A binder for the transcriptional regulatory protein SrrA of Mammaliicoccus faces a chemically mixed surface. At this site, nonpolar side chains on helices and an adjoining loop lie among acidic residues, lysines and exposed backbone groups. The problem is to cover that surface while compensating the polar groups that lose contact with water.

Target sequence: MDVLIIDDEKNIRKLLKEIFELNEFSVDTAKNGKEGLELFEKHQYDLVFIDKRMPGLTGEEVIIKVRELDKEVPIYMISAFQTSIDLETITNENITGMLMKPFSIDEVMKIARKHLG

Starting binder sequence: PSEEQLIEMEYNRKAEVLDKRAKDLVAQIVKGMKKADKNPGDKEFQKAYKKRDKELKKQLKEVMKQWNALVKETVRLLEEAAAAQ

The binder is an 85-residue miniprotein that meets the target with two helices. Structures and outcomes alike are computed: a prediction, not an assay, decides each comparison. Each design is compared with the parent sequence, the best binder up to that point.

## Design 1: N12V

Introducing N12V into the binder greatly decreases its predicted affinity. In the parent sequence, N12 on helix 1 rests against target I105 and hydrogen-bonds to the I105 backbone and to target D106. A valine side chain cannot form these bonds, which may be why no reliable bound arrangement emerges.

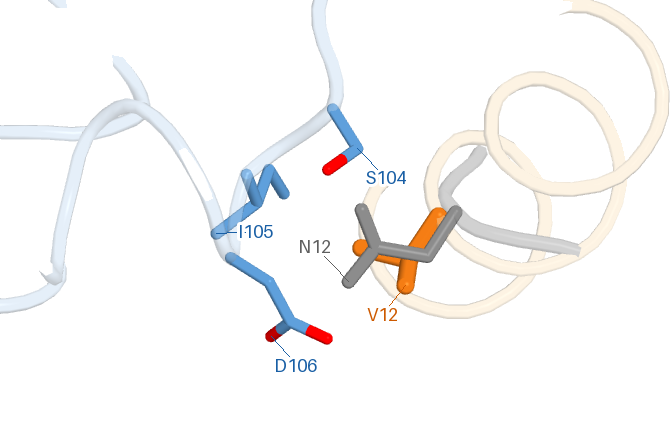
N12V near target S104, I105 and D106, with the old side chain in gray, the new one in orange and target residues in blue. The close-ups each come from a single predicted structure, whose polar contacts are dashed; some don't hold up in repeat predictions, and the text doesn't count them.

## Design 2: V75Q

Predicted affinity is severely compromised by V75Q. Binder V75, on helix 2, lies against target K14 and L15. Glutamine brings a longer, polar side chain to a surface that probably favors compact hydrocarbon, although the modelled complex is too uncertain to show its contacts.

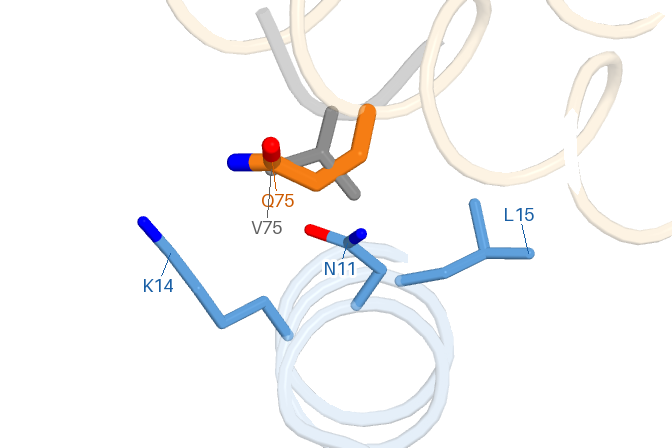
V75Q beside target N11, K14 and L15.

## Design 3: N12I

The N12I variant is predicted to bind far worse. Isoleucine offers more hydrocarbon than valine to target I105, yet the binder again cannot be placed with confidence. Extra nonpolar surface apparently does not repay the loss of the asparagine's hydrogen bonds.

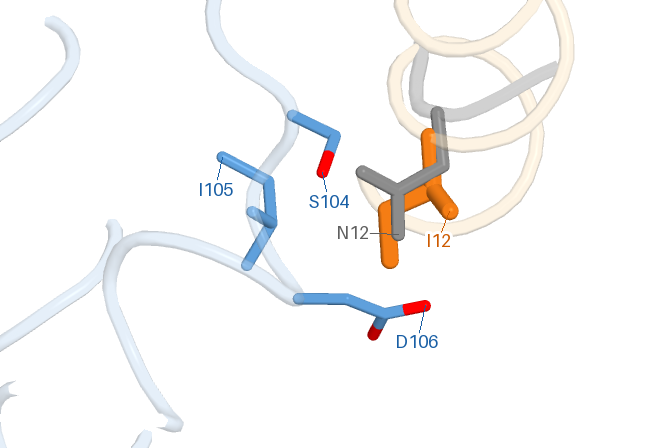
N12I beside target S104, I105 and D106.

## Design 4: N12Y

In the N12Y variant, the binder's modelled hold on the target is much weaker, and its position is uncertain. Tyrosine can hydrogen-bond, but its hydroxyl lies at the far end of a bulky ring. Together, the replacements at position 12 suggest that target I105 and D106 need a polar partner with asparagine's short reach.

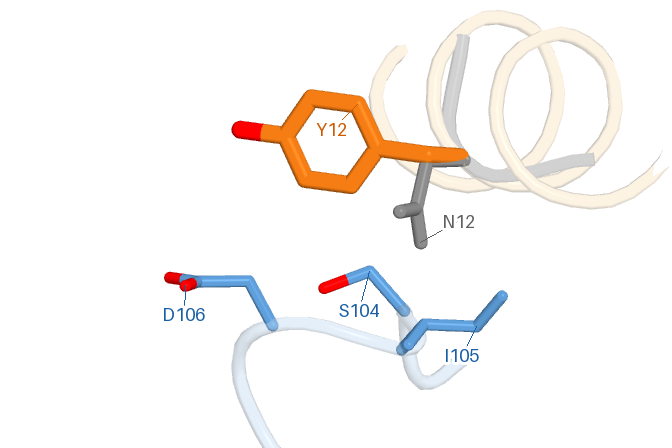
N12Y beside target S104, I105 and D106.

## Design 5: L78E

Introducing L78E sharply lowers the computed affinity. Binder L78, on helix 2, rests against target E18, so the mutation would put one carboxylate beside another. Repulsion is a plausible cause, but there is no dependable model of the complex to confirm it. The starting binder remains the parent sequence.

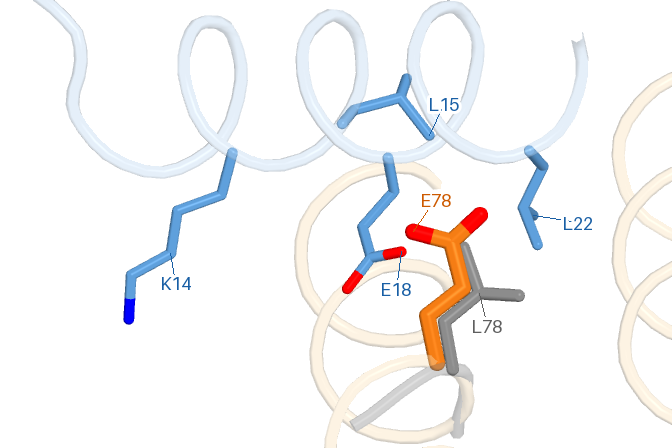
L78E, laid onto the pose of the parent sequence, with target K14, L15, E18 and L22.

## Design 6: D19V

Predicted affinity is greatly improved by D19V. Binder D19, on helix 1, holds a negative charge close to target E107. Valine removes that charge and fits against P102 and F103 of the target loop.

Elsewhere, binder K23 gains a salt bridge to target E107, and binder E8 and A15 reach target L22 and S104, respectively, while binder M64 leaves target P102. Relief of repulsion and new nonpolar packing probably both contribute. D19V is carried forward in the parent sequence.

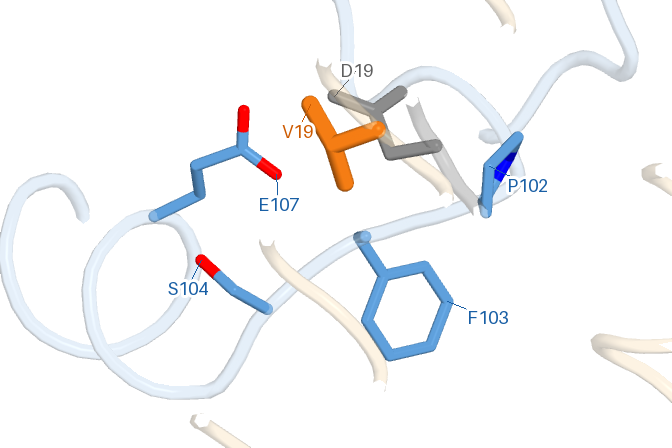
D19V beside target P102, F103, S104 and E107.

## Design 7: A15P

The A15P variant is expected to bind much worse. Binder A15 touches target S104, whereas proline makes no consistent contact. Binder L18 also loses target P102, and new contacts from binder E8, N12 and W67 do not compensate. Proline lacks the backbone NH needed for helical hydrogen bonding, so it probably distorts helix 1.

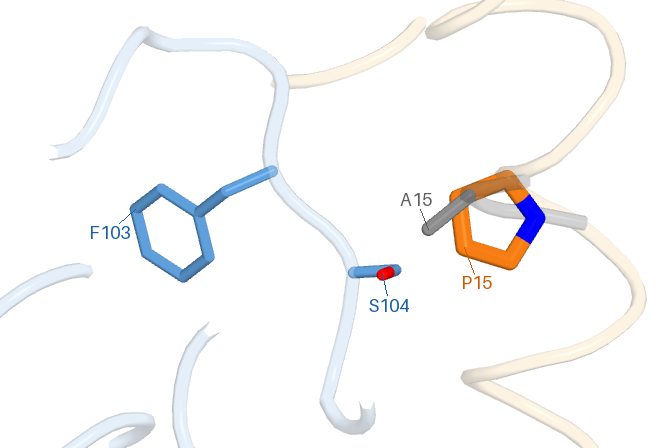
A15P beside target F103 and S104.

## Design 8: E4K

In the E4K variant, the binder's predicted hold on the target is stronger. Binder E4, near the start of helix 1, lies against target L22; lysine instead forms a salt bridge with target E18. The charge reversal appears to help by giving this acidic residue a complementary partner. E4K joins D19V in the parent sequence.

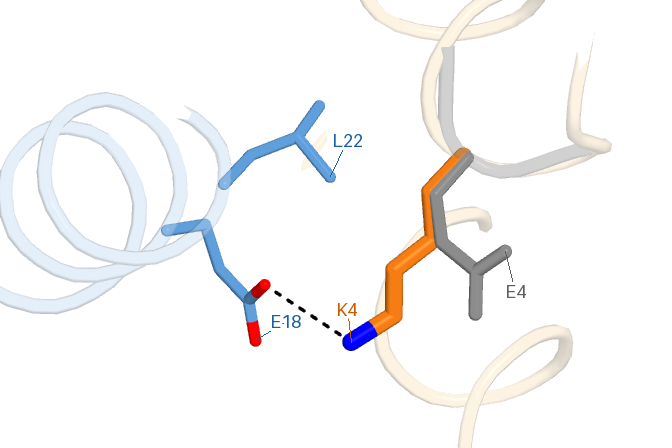
E4K beside target E18 and L22.

## Design 9: V75W

Introducing V75W greatly reduces the predicted affinity. Valine in this parent sequence nestles among target N11, K14 and L15, but tryptophan retains only K14. Binder Q5 loses target L22, and binder E79 loses its salt bridge to target K14. Since both glutamine and tryptophan fare badly, position 75 seems limited by space, whatever the polarity of the replacement.

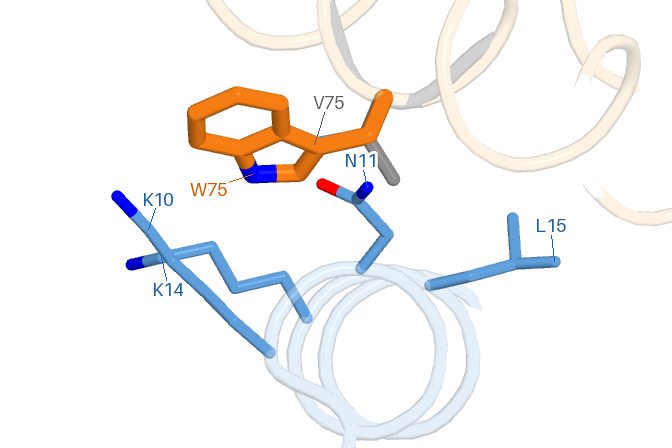
V75W beside target K10, N11, K14 and L15.

## Design 10: W67L

Computed affinity is badly compromised by W67L. The indole of binder W67, on helix 2, spans target I12, K101, P102 and F103. Leucine keeps K101 and P102 but loses I12 and F103. Although binder V71 now touches target I12, the smaller side chain probably leaves this nonpolar patch underfilled.

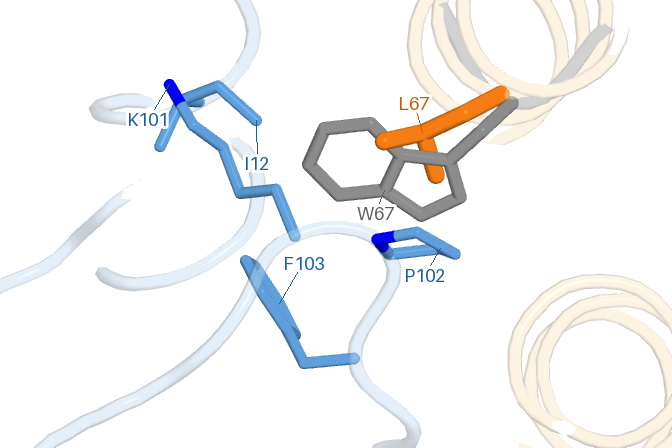
W67L beside target I12, K101, P102 and F103.

## Design 11: Q5M

The Q5M variant is predicted to bind about as well as the parent sequence. Binder Q5, on helix 1, leans on target L22, which methionine only grazes. A more hydrophobic side chain presumably gains little unless it becomes buried. Q5 stays.

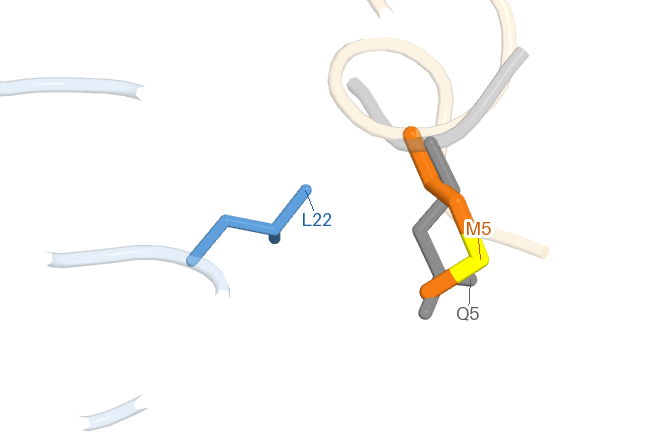
Q5M beside target L22.

## Design 12: Y11E

In the Y11E variant, the binder's modelled hold is weaker. Binder Y11, on helix 1, contacts target L15, S104 and I105 and hydrogen-bonds to the backbone of target F103. Glutamate keeps only I105. Binder W67 gains a bond to the F103 backbone, and binder N12 and T74 add packing, but these apparently cannot replace the broad tyrosine ring and its hydroxyl.

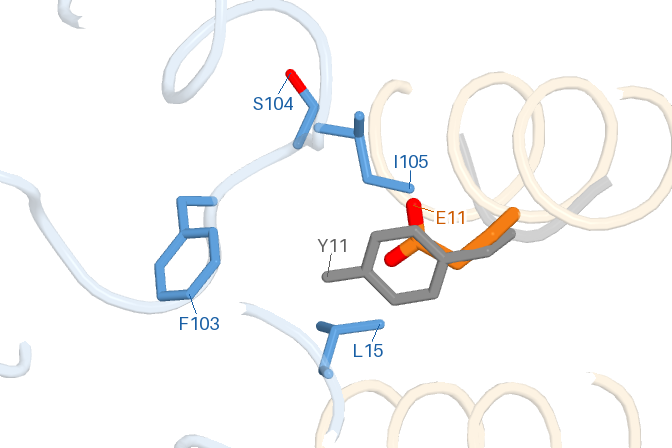
Y11E beside target L15, F103, S104 and I105.

## Design 13: V19F

Introducing V19F decreases the predicted affinity. Phenylalanine gives up valine's contacts with target P102 and F103 and meets target F81 instead. Binder Q5, E8 and A22 also lose contacts. The ring seems too large to sit where valine does, suggesting that shape matters here as well as hydrophobicity.

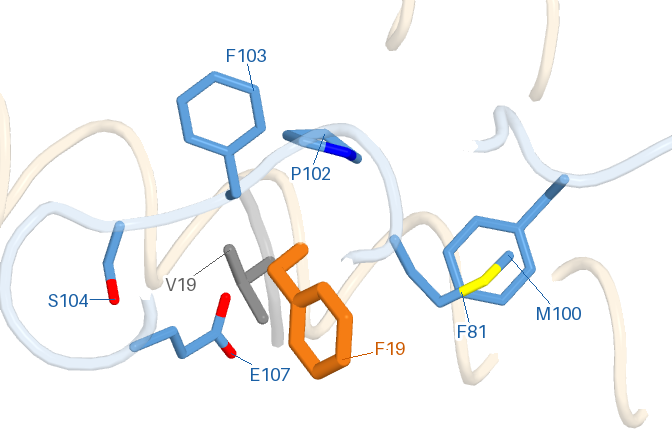
V19F beside target F81, M100, P102, F103, S104 and E107.

## Design 14: E79R

Predicted affinity is essentially unaltered by E79R. Binder E79, late in helix 2, forms a salt bridge with target K14. Arginine puts a like charge there instead, and binder E8 loses target I19. The contacts suggest a penalty and do not explain its absence; water may screen the charges.

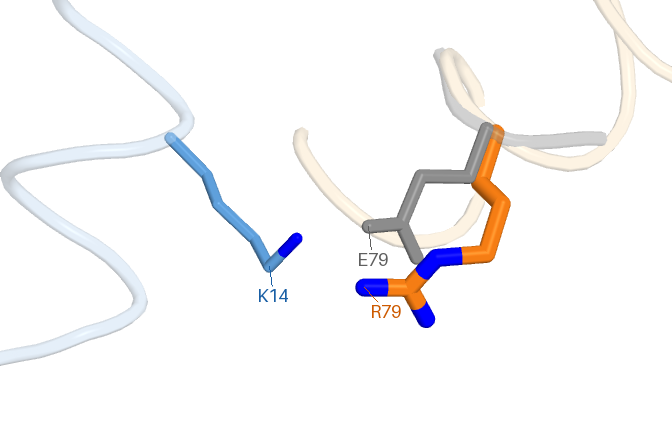
E79R beside target K14.

## Design 15: E79M

The E79M variant is expected to bind about as well as the parent sequence. Methionine exchanges the salt bridge to target K14 for packing against target E18. Given the arginine result, the simplest inference is that neither interaction contributes much.

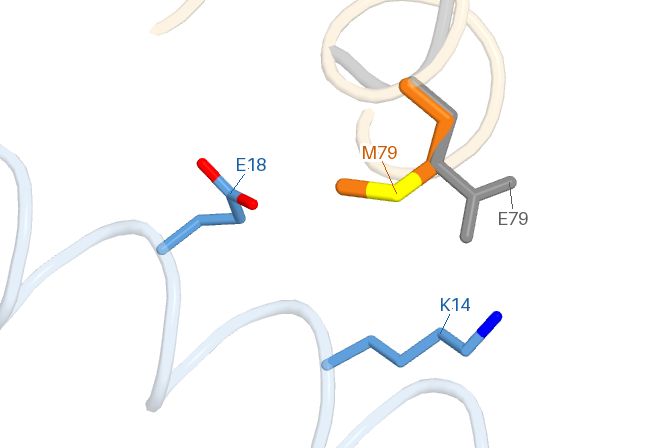
E79M beside target K14 and E18.

## Design 16: E79D

In the E79D variant, the binder's computed hold is practically unchanged. Aspartate is one methylene shorter than glutamate but preserves the salt bridge to target K14. Keeping, removing and reversing the charge thus give similar outcomes, and the parent sequence retains E79.

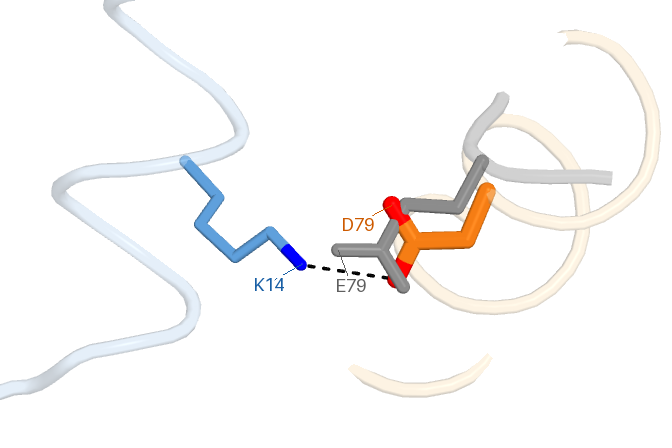
E79D beside target K14.

## Design 17: W67R

Introducing W67R causes a large fall in predicted affinity. Like leucine, arginine keeps target K101 and P102 but loses I12 and F103. It forms a salt bridge with target E9, yet brings positive charge near K101, and binder K23 loses its bridge to target E107. Both replacements at position 67 point to a need for broad nonpolar coverage.

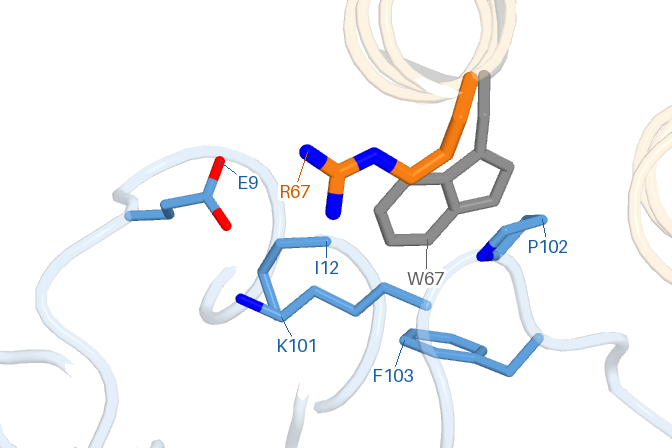
W67R beside target E9, I12, K101, P102 and F103.

## Design 18: L18W

Modelled affinity is largely unaltered by L18W. At this helix 1 position, leucine and tryptophan both rest on target P102. The larger ring finds no additional partner, which may explain why it is tolerated without benefit. L18 stays.

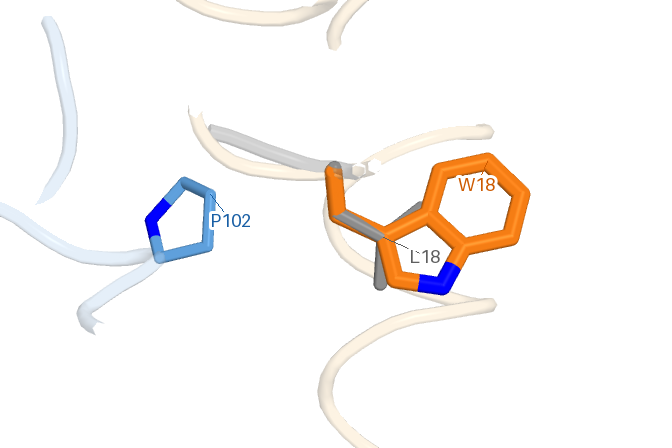
L18W beside target P102.

## Design 19: E8L

The E8L variant is predicted to bind better. Binder E8, on helix 1, lies against target I19, L22 and I105, all nonpolar. Leucine meets the same residues, probably without the cost of stripping water from a carboxylate. Binder K4 also gains packing against target E18, and binder I29 reaches target I85. E8L is retained.

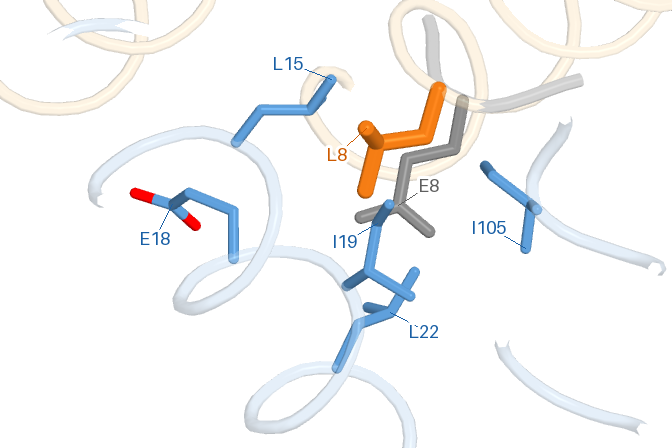
E8L beside target L15, E18, I19, L22 and I105.

## What the target asks of a binder

The best design in the series is E4K+E8L+D19V, which is predicted to bind far better than the starting binder and has a confidently modelled interface.

Final sequence: PSEKQLILMEYNRKAEVLVKRAKDLVAQIVKGMKKADKNPGDKEFQKAYKKRDKELKKQLKEVMKQWNALVKETVRLLEEAAAAQ

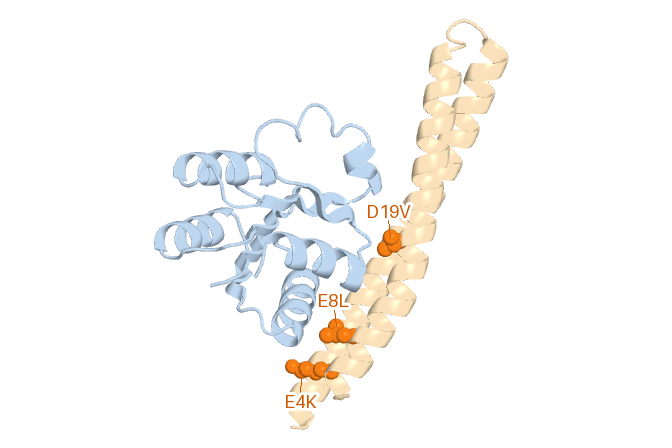
The whole final complex, with the target in pale blue, the binder in pale orange and the side chains of E4K+E8L+D19V as orange spheres.

The predictions favor nonpolar side chains sized to each patch of the target. Leucine at binder position 8 suits target I19, L22 and I105. Compact valines suit position 19, against target P102 and F103, and position 75, against target N11, K14 and L15. Broad aromatic rings are favored at binder W67, which spans target I12 and the loop, and at Y11, which also hydrogen-bonds to the target F103 backbone.

Among polar residues, the predictions favor the short amide of binder N12 beside target I105 and D106, and a lysine at position 4 facing target E18. Binder positions 5, 18 and 79 tolerate the replacements tried, so a modelled contact, even a salt bridge, need not be important.

The predictions argue against acidic residues at binder positions 4, 8, 11, 19 and 78, where they meet nonpolar surface or lie near another acid. They also disfavor extra bulk at 19 and 75, loss of the amide at 12 or the indole at 67, and proline at 15 within the first helix.